Designing an antibody Fv against ribosomal protein uL24

The surface we are looking at is a patch of short strands and the loops beside them, where lysines and glutamates lie close to a tryptophan and several cysteines. It belongs to large ribosomal subunit protein uL24 from a Planctomycetaceae bacterium, and the binder that covers it is an antibody Fv.

Here is the target sequence: MAIRIKVGDMVKVLAGDDREEGRVTSINHATRMVVVEGMNKVKKSVRRSQKNPRGGKLDKEMPLPISRVQFLCPSCGKGTRLGARVNADKSKVRHCKKCKWEEEISPARSN

And here is the starting design: VH: EVHLVESGGGLVQPGRSLRLSCAASGFTFSSYWMHWVRQAPGKGLEWVSDINPQSDFIGYADSVKGRFTVSRDNAKNSLYLQMNSLRGEDTAIYYCAKGAVVTRYGSGLAMAVWGQGTTVTVSS VL: DIQMTQSPILLSASVGDRVTITCRASQSVSYFLNWYQQRTNGSPRLLIYAANRLHSGVPSRFSGSGSGTDFTLTINSLQPDDEADYYCQQSFGGDPVTFGAGTRLEIK

The two are predicted to dock like this:
Amino acid sequence: MAIRIKVGDMVKVLAGDDREEGRVTSINHATRMVVVEGMNKVKKSVRRSQKNPRGGKLDKEMPLPISRVQFLCPSCGKGTRLGARVNADKSKVRHCKKCKWEEEISPARSN
Amino acid sequence: EVHLVESGGGLVQPGRSLRLSCAASGFTFSSYWMHWVRQAPGKGLEWVSDINPQSDFIGYADSVKGRFTVSRDNAKNSLYLQMNSLRGEDTAIYYCAKGAVVTRYGSGLAMAVWGQGTTVTVSS
Amino acid sequence: DIQMTQSPILLSASVGDRVTITCRASQSVSYFLNWYQQRTNGSPRLLIYAANRLHSGVPSRFSGSGSGTDFTLTINSLQPDDEADYYCQQSFGGDPVTFGAGTRLEIK
């Protein structure tokens, strides 16, 4: 199954309050896990370093299964599942299933 | 060259029906959103309807909902507008329009190429 | 429905002028805003899409700006061929698509 959500997308977490929204900061395609800014935080122990001079426990955004998030459509503002299609010129498009929003995800290839 | 040619306009009485056609050429018709837009004499542009490549997402203006039906035949490169229960306020030039290439900004609802229009007059 | 308010309704200007036309949405449409030109007895022509992106084949003297609710079409160095009606159009949130009422640009 191709992952249709991309780094930089706004998503909402499906479990609990639907007002929990954030930007995808990373995707692991092998594990099908995403990290969402501000979500799924735990306190992690970190060693002192020049990057973390105070050390101790810091908030870390932990990965979530991609099945627990929905793309937040920039046009209709709703959490939605994404559709996809391949055009006759082989360009690929992802689209909102609740409104008319579409976005190219790969360009046409010359044949 | 991309070409859109509307046909099927004419003079009809209120309450009657008309079917508009738009013949498309010069592009891969099946890859684009298609739109109907009308313009009453001396007035501005009014969106009427649109339909996506797969015909599974269709929109109508409130003024025509329930009376007009848009469809497409991708094998014939043709867009249609079935107009039932016509009213005087439906009098207009009807344009067929091709959606723009979809980009990272979701621009398929920008109407990149327009036909010359076909005139519908609804009068007693 | 999202209402689009254009101003001015009528604009008179001379060749070489810089003119601006504004479009205001009744609620945010983000960048989902397009501009069209329609010359007398002609069909509409796309000028600008996604608020500020120039459509292929449109002269660079046309430009768009804005986001959210307030948008501007600018024509630098007005040419005789620019005498036309101009419309903005939003496609935010799907149905319905709405157009502004239009701006007529006349050349003195």

All the structures are computed, and every effect on binding is an estimate drawn from them that no experiment has tested. We mark the binder's heavy and light chains with H: and L: and leave target residues without a prefix. Numbering runs sequentially along each chain and follows no antibody scheme.

In the starting model, H:W33, H:D50, H:F57 and H:L109 gather around the target's K100. On one side, L:F32 lies against P74, S75 and W101; on the other, the first heavy-chain loop, CDR-H1, reaches N87 and A88. Each variant is made from the running best and compared with it.

Variant 1. With H:G108P/L:S30N, predicted affinity increases. Neither original residue holds a steady contact with the target. Now the proline in CDR-H3 rests against E102, and the asparagine in CDR-L1 hydrogen-bonds to the backbone of P74, while H:T28 shifts from A88 to D89. Proline may stiffen its loop, and asparagine reaches farther than serine, but we cannot divide the credit between them. Both replacements enter the running best.

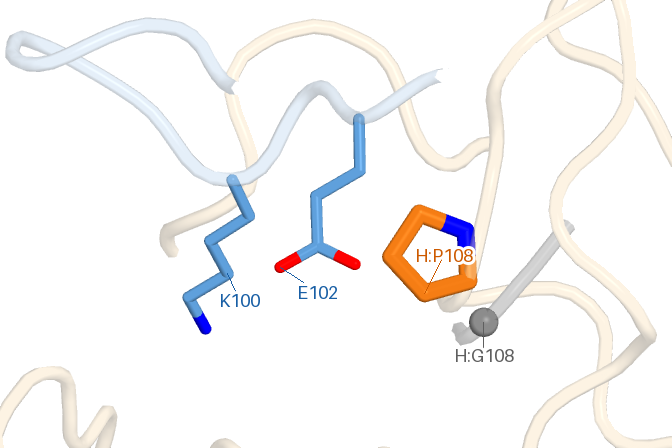
H:G108P is shown near K100 and E102, with the old side chain in gray, the new one in orange and target residues in blue. These views use one predicted model apiece and draw its polar contacts as dashes; the text counts only contacts that most of the models share.

Variant 2. For H:D50T/H:G106R/L:G93L, predicted binding is much weaker. In the running best, H:D50 in CDR-H2 forms a salt bridge with K100, the backbone of H:G106 in CDR-H3 hydrogen-bonds to W101, and that of L:G93 in CDR-L3 bonds to S75. The variant cannot be placed reliably on the target, so we have no new contacts to read. Losing the negative charge could be responsible, as could putting large side chains where glycines sit. We keep none of these.

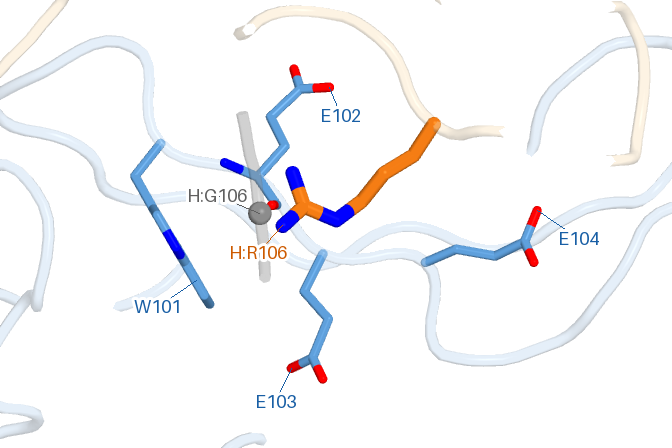
H:G106R is shown with W101, E102, E103 and E104, with the variant laid onto the earlier design's pose.

Variant 3. The single replacement H:S30G is superior by the score. Serine at this CDR-H1 position only grazes N87 and A88, and glycine only grazes A88. The gains come next door, where H:T28 settles against A88 and H:S31 hydrogen-bonds to the backbone of A88 and D89. Removing the side chain plausibly frees the binder's loop to fit the target's loop more closely. The glycine is carried forward.

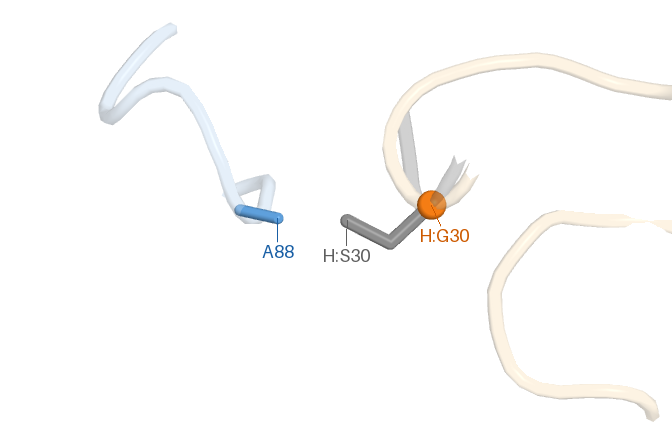
H:S30G is shown beside the target's A88.

Variant 4. When we take H:G106R alone, predicted affinity decreases sharply. The glycine by now just brushes E102, and the arginine finds no lasting partner. Elsewhere in CDR-H3, H:V102 loses its backbone hydrogen bond with E104, and H:P108 comes away from E102. You might expect a positive charge to suit these glutamates, but the loop seems to depend on glycine's small size or flexibility to lie along the strand. The running best stands.

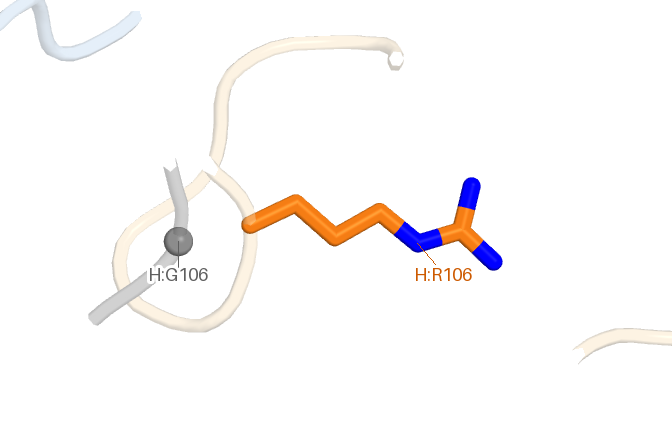
H:G106R is shown with no target residue close enough to draw.

Variant 5. The combination H:G30L/H:D50E/L:F32L is far inferior by the score. It alters the glycine near A88, the aspartate paired with K100, and the CDR-L1 ring that covers P74, S75 and W101. No dependable arrangement of the complex emerges. Glutamate keeps the charge but adds length, while leucine adds bulk at one site and replaces a flat aromatic face at the other. Any of these may hurt, and all are dropped.

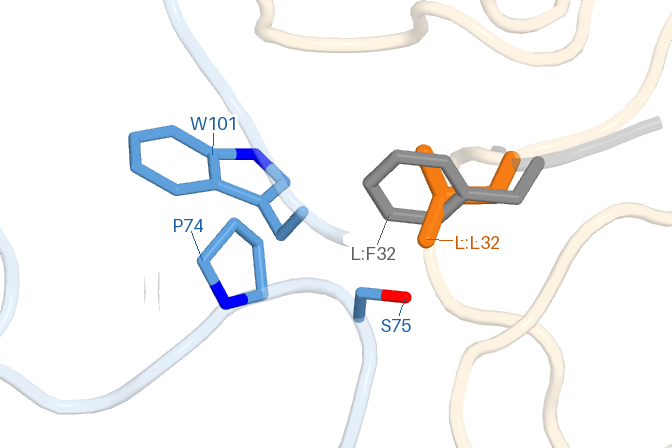
L:F32L is shown with the target's P74, S75 and W101.

Variant 6. Next is H:F57N/H:G59S/L:G93S, and predicted binding is weaker. In CDR-H2, phenylalanine lies against C99 and K100, which asparagine hardly reaches, although H:S59 makes a hydrogen bond to K100 that glycine lacks. In CDR-L3, serine gives up the glycine's backbone bonds to S75. L:F92 also leaves C76, and H:S31 loses its bond to A88. The added hydrogen bond apparently cannot repay these losses, so we move on without this set.

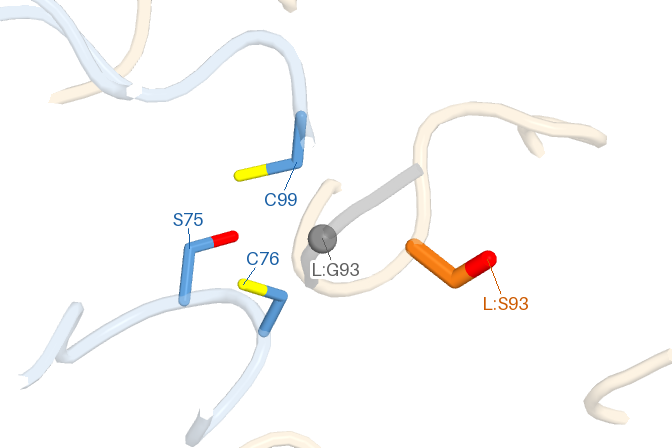
L:G93S is shown with the target's S75, C76 and C99.

Variant 7. With H:S31R/H:G106E/H:L109T, predicted affinity decreases. The arginine in CDR-H1 trades serine's hydrogen bonds to the A88 and D89 backbone for salt bridges with D89 and E104 and a bond to S91, but it also approaches the positively charged R85. In CDR-H3, glutamate merely skims W101 and E102, threonine loses most of leucine's contact with K100, and H:P108 moves from E102 to K100. Repulsion, looser packing or the loss of glycine may outweigh the new salt bridges. Nothing is carried forward.

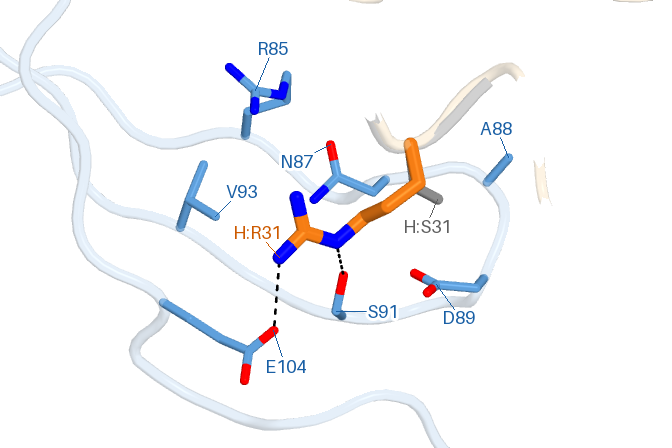
H:S31R is shown among target residues including R85, N87, D89, S91 and E104.

Variant 8. After L:N52D, predicted binding is essentially unchanged. Neither asparagine nor aspartate at this CDR-L2 position makes a sustained contact with the target, so the added charge probably has little to act on. The running best stays as it is.

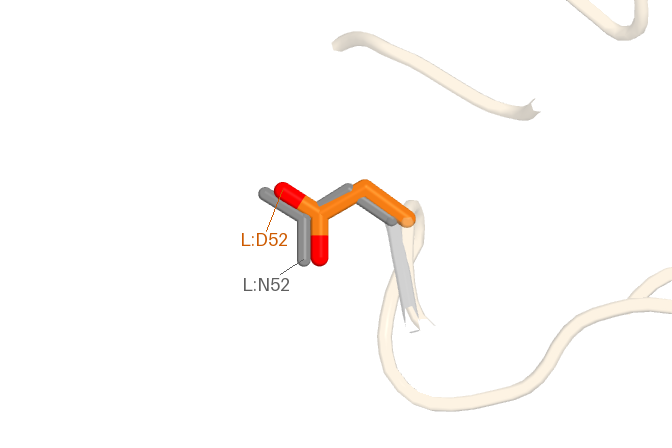
L:N52D is shown with no target residue within drawing range.

Variant 9. The replacement L:N30F is inferior by the score. Asparagine in CDR-L1 hydrogen-bonds to the backbone of P74, whereas phenylalanine simply leans against that residue. Aromatic rings often pair well with proline, but here the polar bond appears to be worth more. We retain the asparagine.

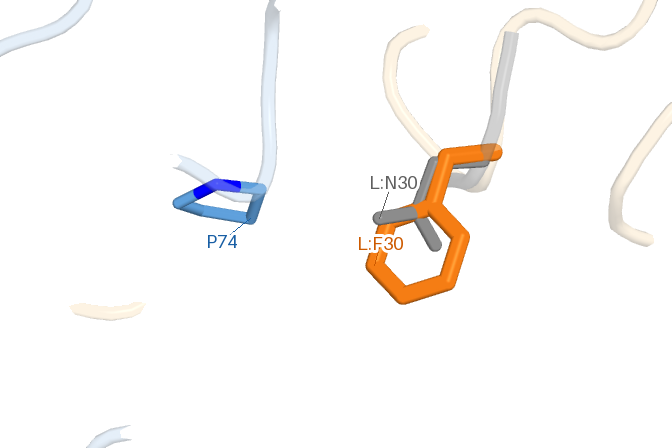
L:N30F is shown beside the target's P74.

Variant 10. With H:D50S, predicted affinity decreases steeply. The CDR-H2 aspartate sits against K100 and forms a salt bridge with it, while the shorter, neutral serine holds no steady contact. Because this replacement comes alone, it is our clearest evidence that the lysine needs a countercharge here. The variants carrying threonine and glutamate also fare very poorly, so side-chain length may matter too, though their other replacements cloud that comparison. The aspartate stays.

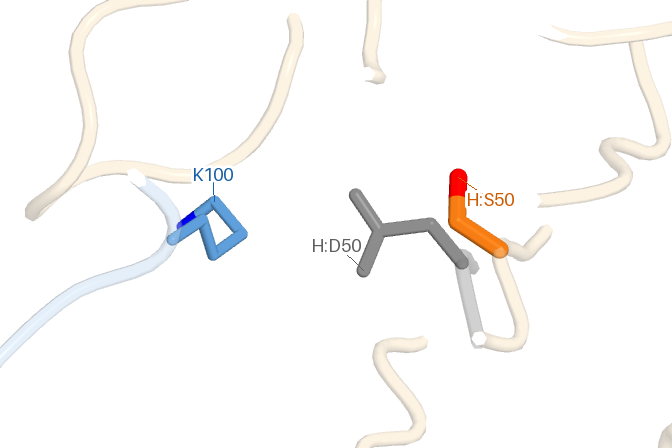
H:D50S is shown with the target's K100.

Variant 11. For the pair H:G30I/L:S91D, predicted binding is far weaker. The original residues make only glancing contact, the CDR-H1 glycine with A88 and the CDR-L3 serine with S75. The variant's position on the target is too uncertain for contacts to explain the result. Isoleucine might crowd its loop, or aspartate might bury a charge without a partner. We keep neither.

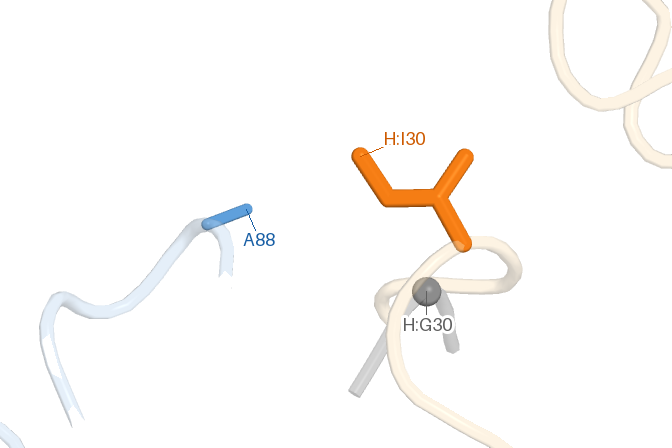
H:G30I is shown near the target's A88.

Variant 12. Now we come to L:F32G, and predicted affinity decreases. The CDR-L1 phenylalanine spans P74, S75 and W101, and glycine preserves none of that contact. Backbone hydrogen bonds rearrange nearby: H:R104 gains a bond to W101, L:F92 gains one to S75, and L:G93 exchanges the backbone of S75 for that of K100. These seem a poor substitute for the ring's broad surface, and the running best keeps its phenylalanine.

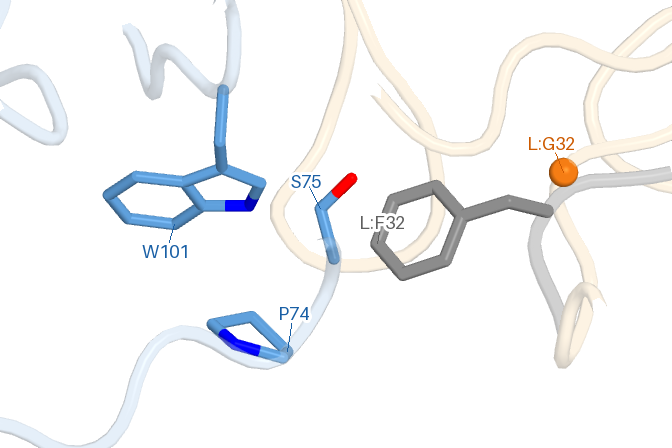
L:F32G is shown with the target's P74, S75 and W101.

Variant 13. With H:V101P/H:Y105R/L:N52D, predicted binding is stronger. None of the new residues steadily touches the target, and of the old ones only the valine brushes E104. Yet H:V102 and H:T103 now rest against E104, and L:G93 gains a backbone hydrogen bond with K100. Since L:N52D makes little difference alone, we might suspect that the CDR-H3 replacements reshape their loop, but neither is tested separately. All three join the running best.

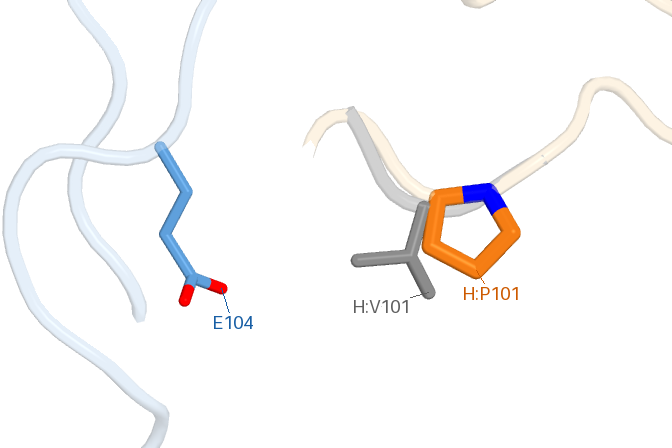
H:V101P is shown near the target's E104.

Variant 14. The set H:F57L/H:L109P/L:Y31F is inferior by the score. In CDR-H2, phenylalanine covers K98, C99 and K100, whereas leucine only grazes C96, K97 and C99. Proline in CDR-H3 preserves the contact with K100, and the CDR-L1 replacement loses a faint touch on P74. CDR-H3 gains contacts with V93, W101 and E104, but H:S31 loses its bond to A88, H:W33 its packing against E102, and H:Q54 its packing against R85. The missing CDR-H2 ring is a plausible cause, though it is not isolated. We leave this set behind.

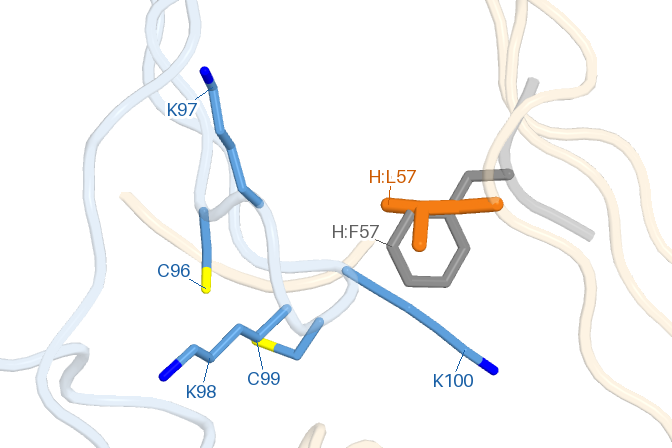
H:F57L is shown with the target's C96, K97, K98, C99 and K100.

The best design overall is therefore variant 13, which carries H:S30G/H:V101P/H:Y105R/H:G108P/L:S30N/L:N52D. Its predicted binding is much stronger than that of the starting design, and its interface is modelled with confidence.

Here is its sequence: VH: EVHLVESGGGLVQPGRSLRLSCAASGFTFGSYWMHWVRQAPGKGLEWVSDINPQSDFIGYADSVKGRFTVSRDNAKNSLYLQMNSLRGEDTAIYYCAKGAPVTRRGSPLAMAVWGQGTTVTVSS VL: DIQMTQSPILLSASVGDRVTITCRASQSVNYFLNWYQQRTNGSPRLLIYAADRLHSGVPSRFSGSGSGTDFTLTINSLQPDDEADYYCQQSFGGDPVTFGAGTRLEIK

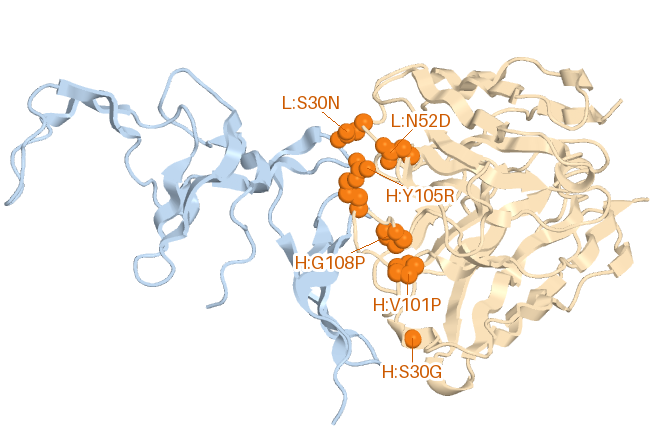
The whole final complex is shown with the target in pale blue, the binder in pale orange and the side chains that differ from the start as orange spheres.

So what does this target want from a binder? The predictions favor a pocket around K100, with aspartate at H:50 supplying the countercharge and H:W33, H:F57 and H:L109 supplying aromatic and aliphatic walls. Beside it, they favor an aromatic ring at L:32 over P74, S75 and W101, and an asparagine at L:30 that can bond to the backbone of P74. Glycine at L:93 offers its backbone to S75 and K100, although it is only ever replaced in combinations.

The predictions also favor loops that fit closely against the target. Glycine at H:30 accompanies the bonds from H:S31 to A88 and D89. In CDR-H3, the preferred loop has glycine at H:106 and prolines at H:101 and H:108, each proline introduced alongside other replacements, and it lays H:V102 and H:T103 along the strand from E102 to E104. The changes to avoid, by these estimates, are removing the charge at H:50, stripping away the contacting aromatic rings, trading the hydrogen bond at L:30 for packing alone, and putting bulky side chains on the interface glycines, even where a nearby target charge looks inviting.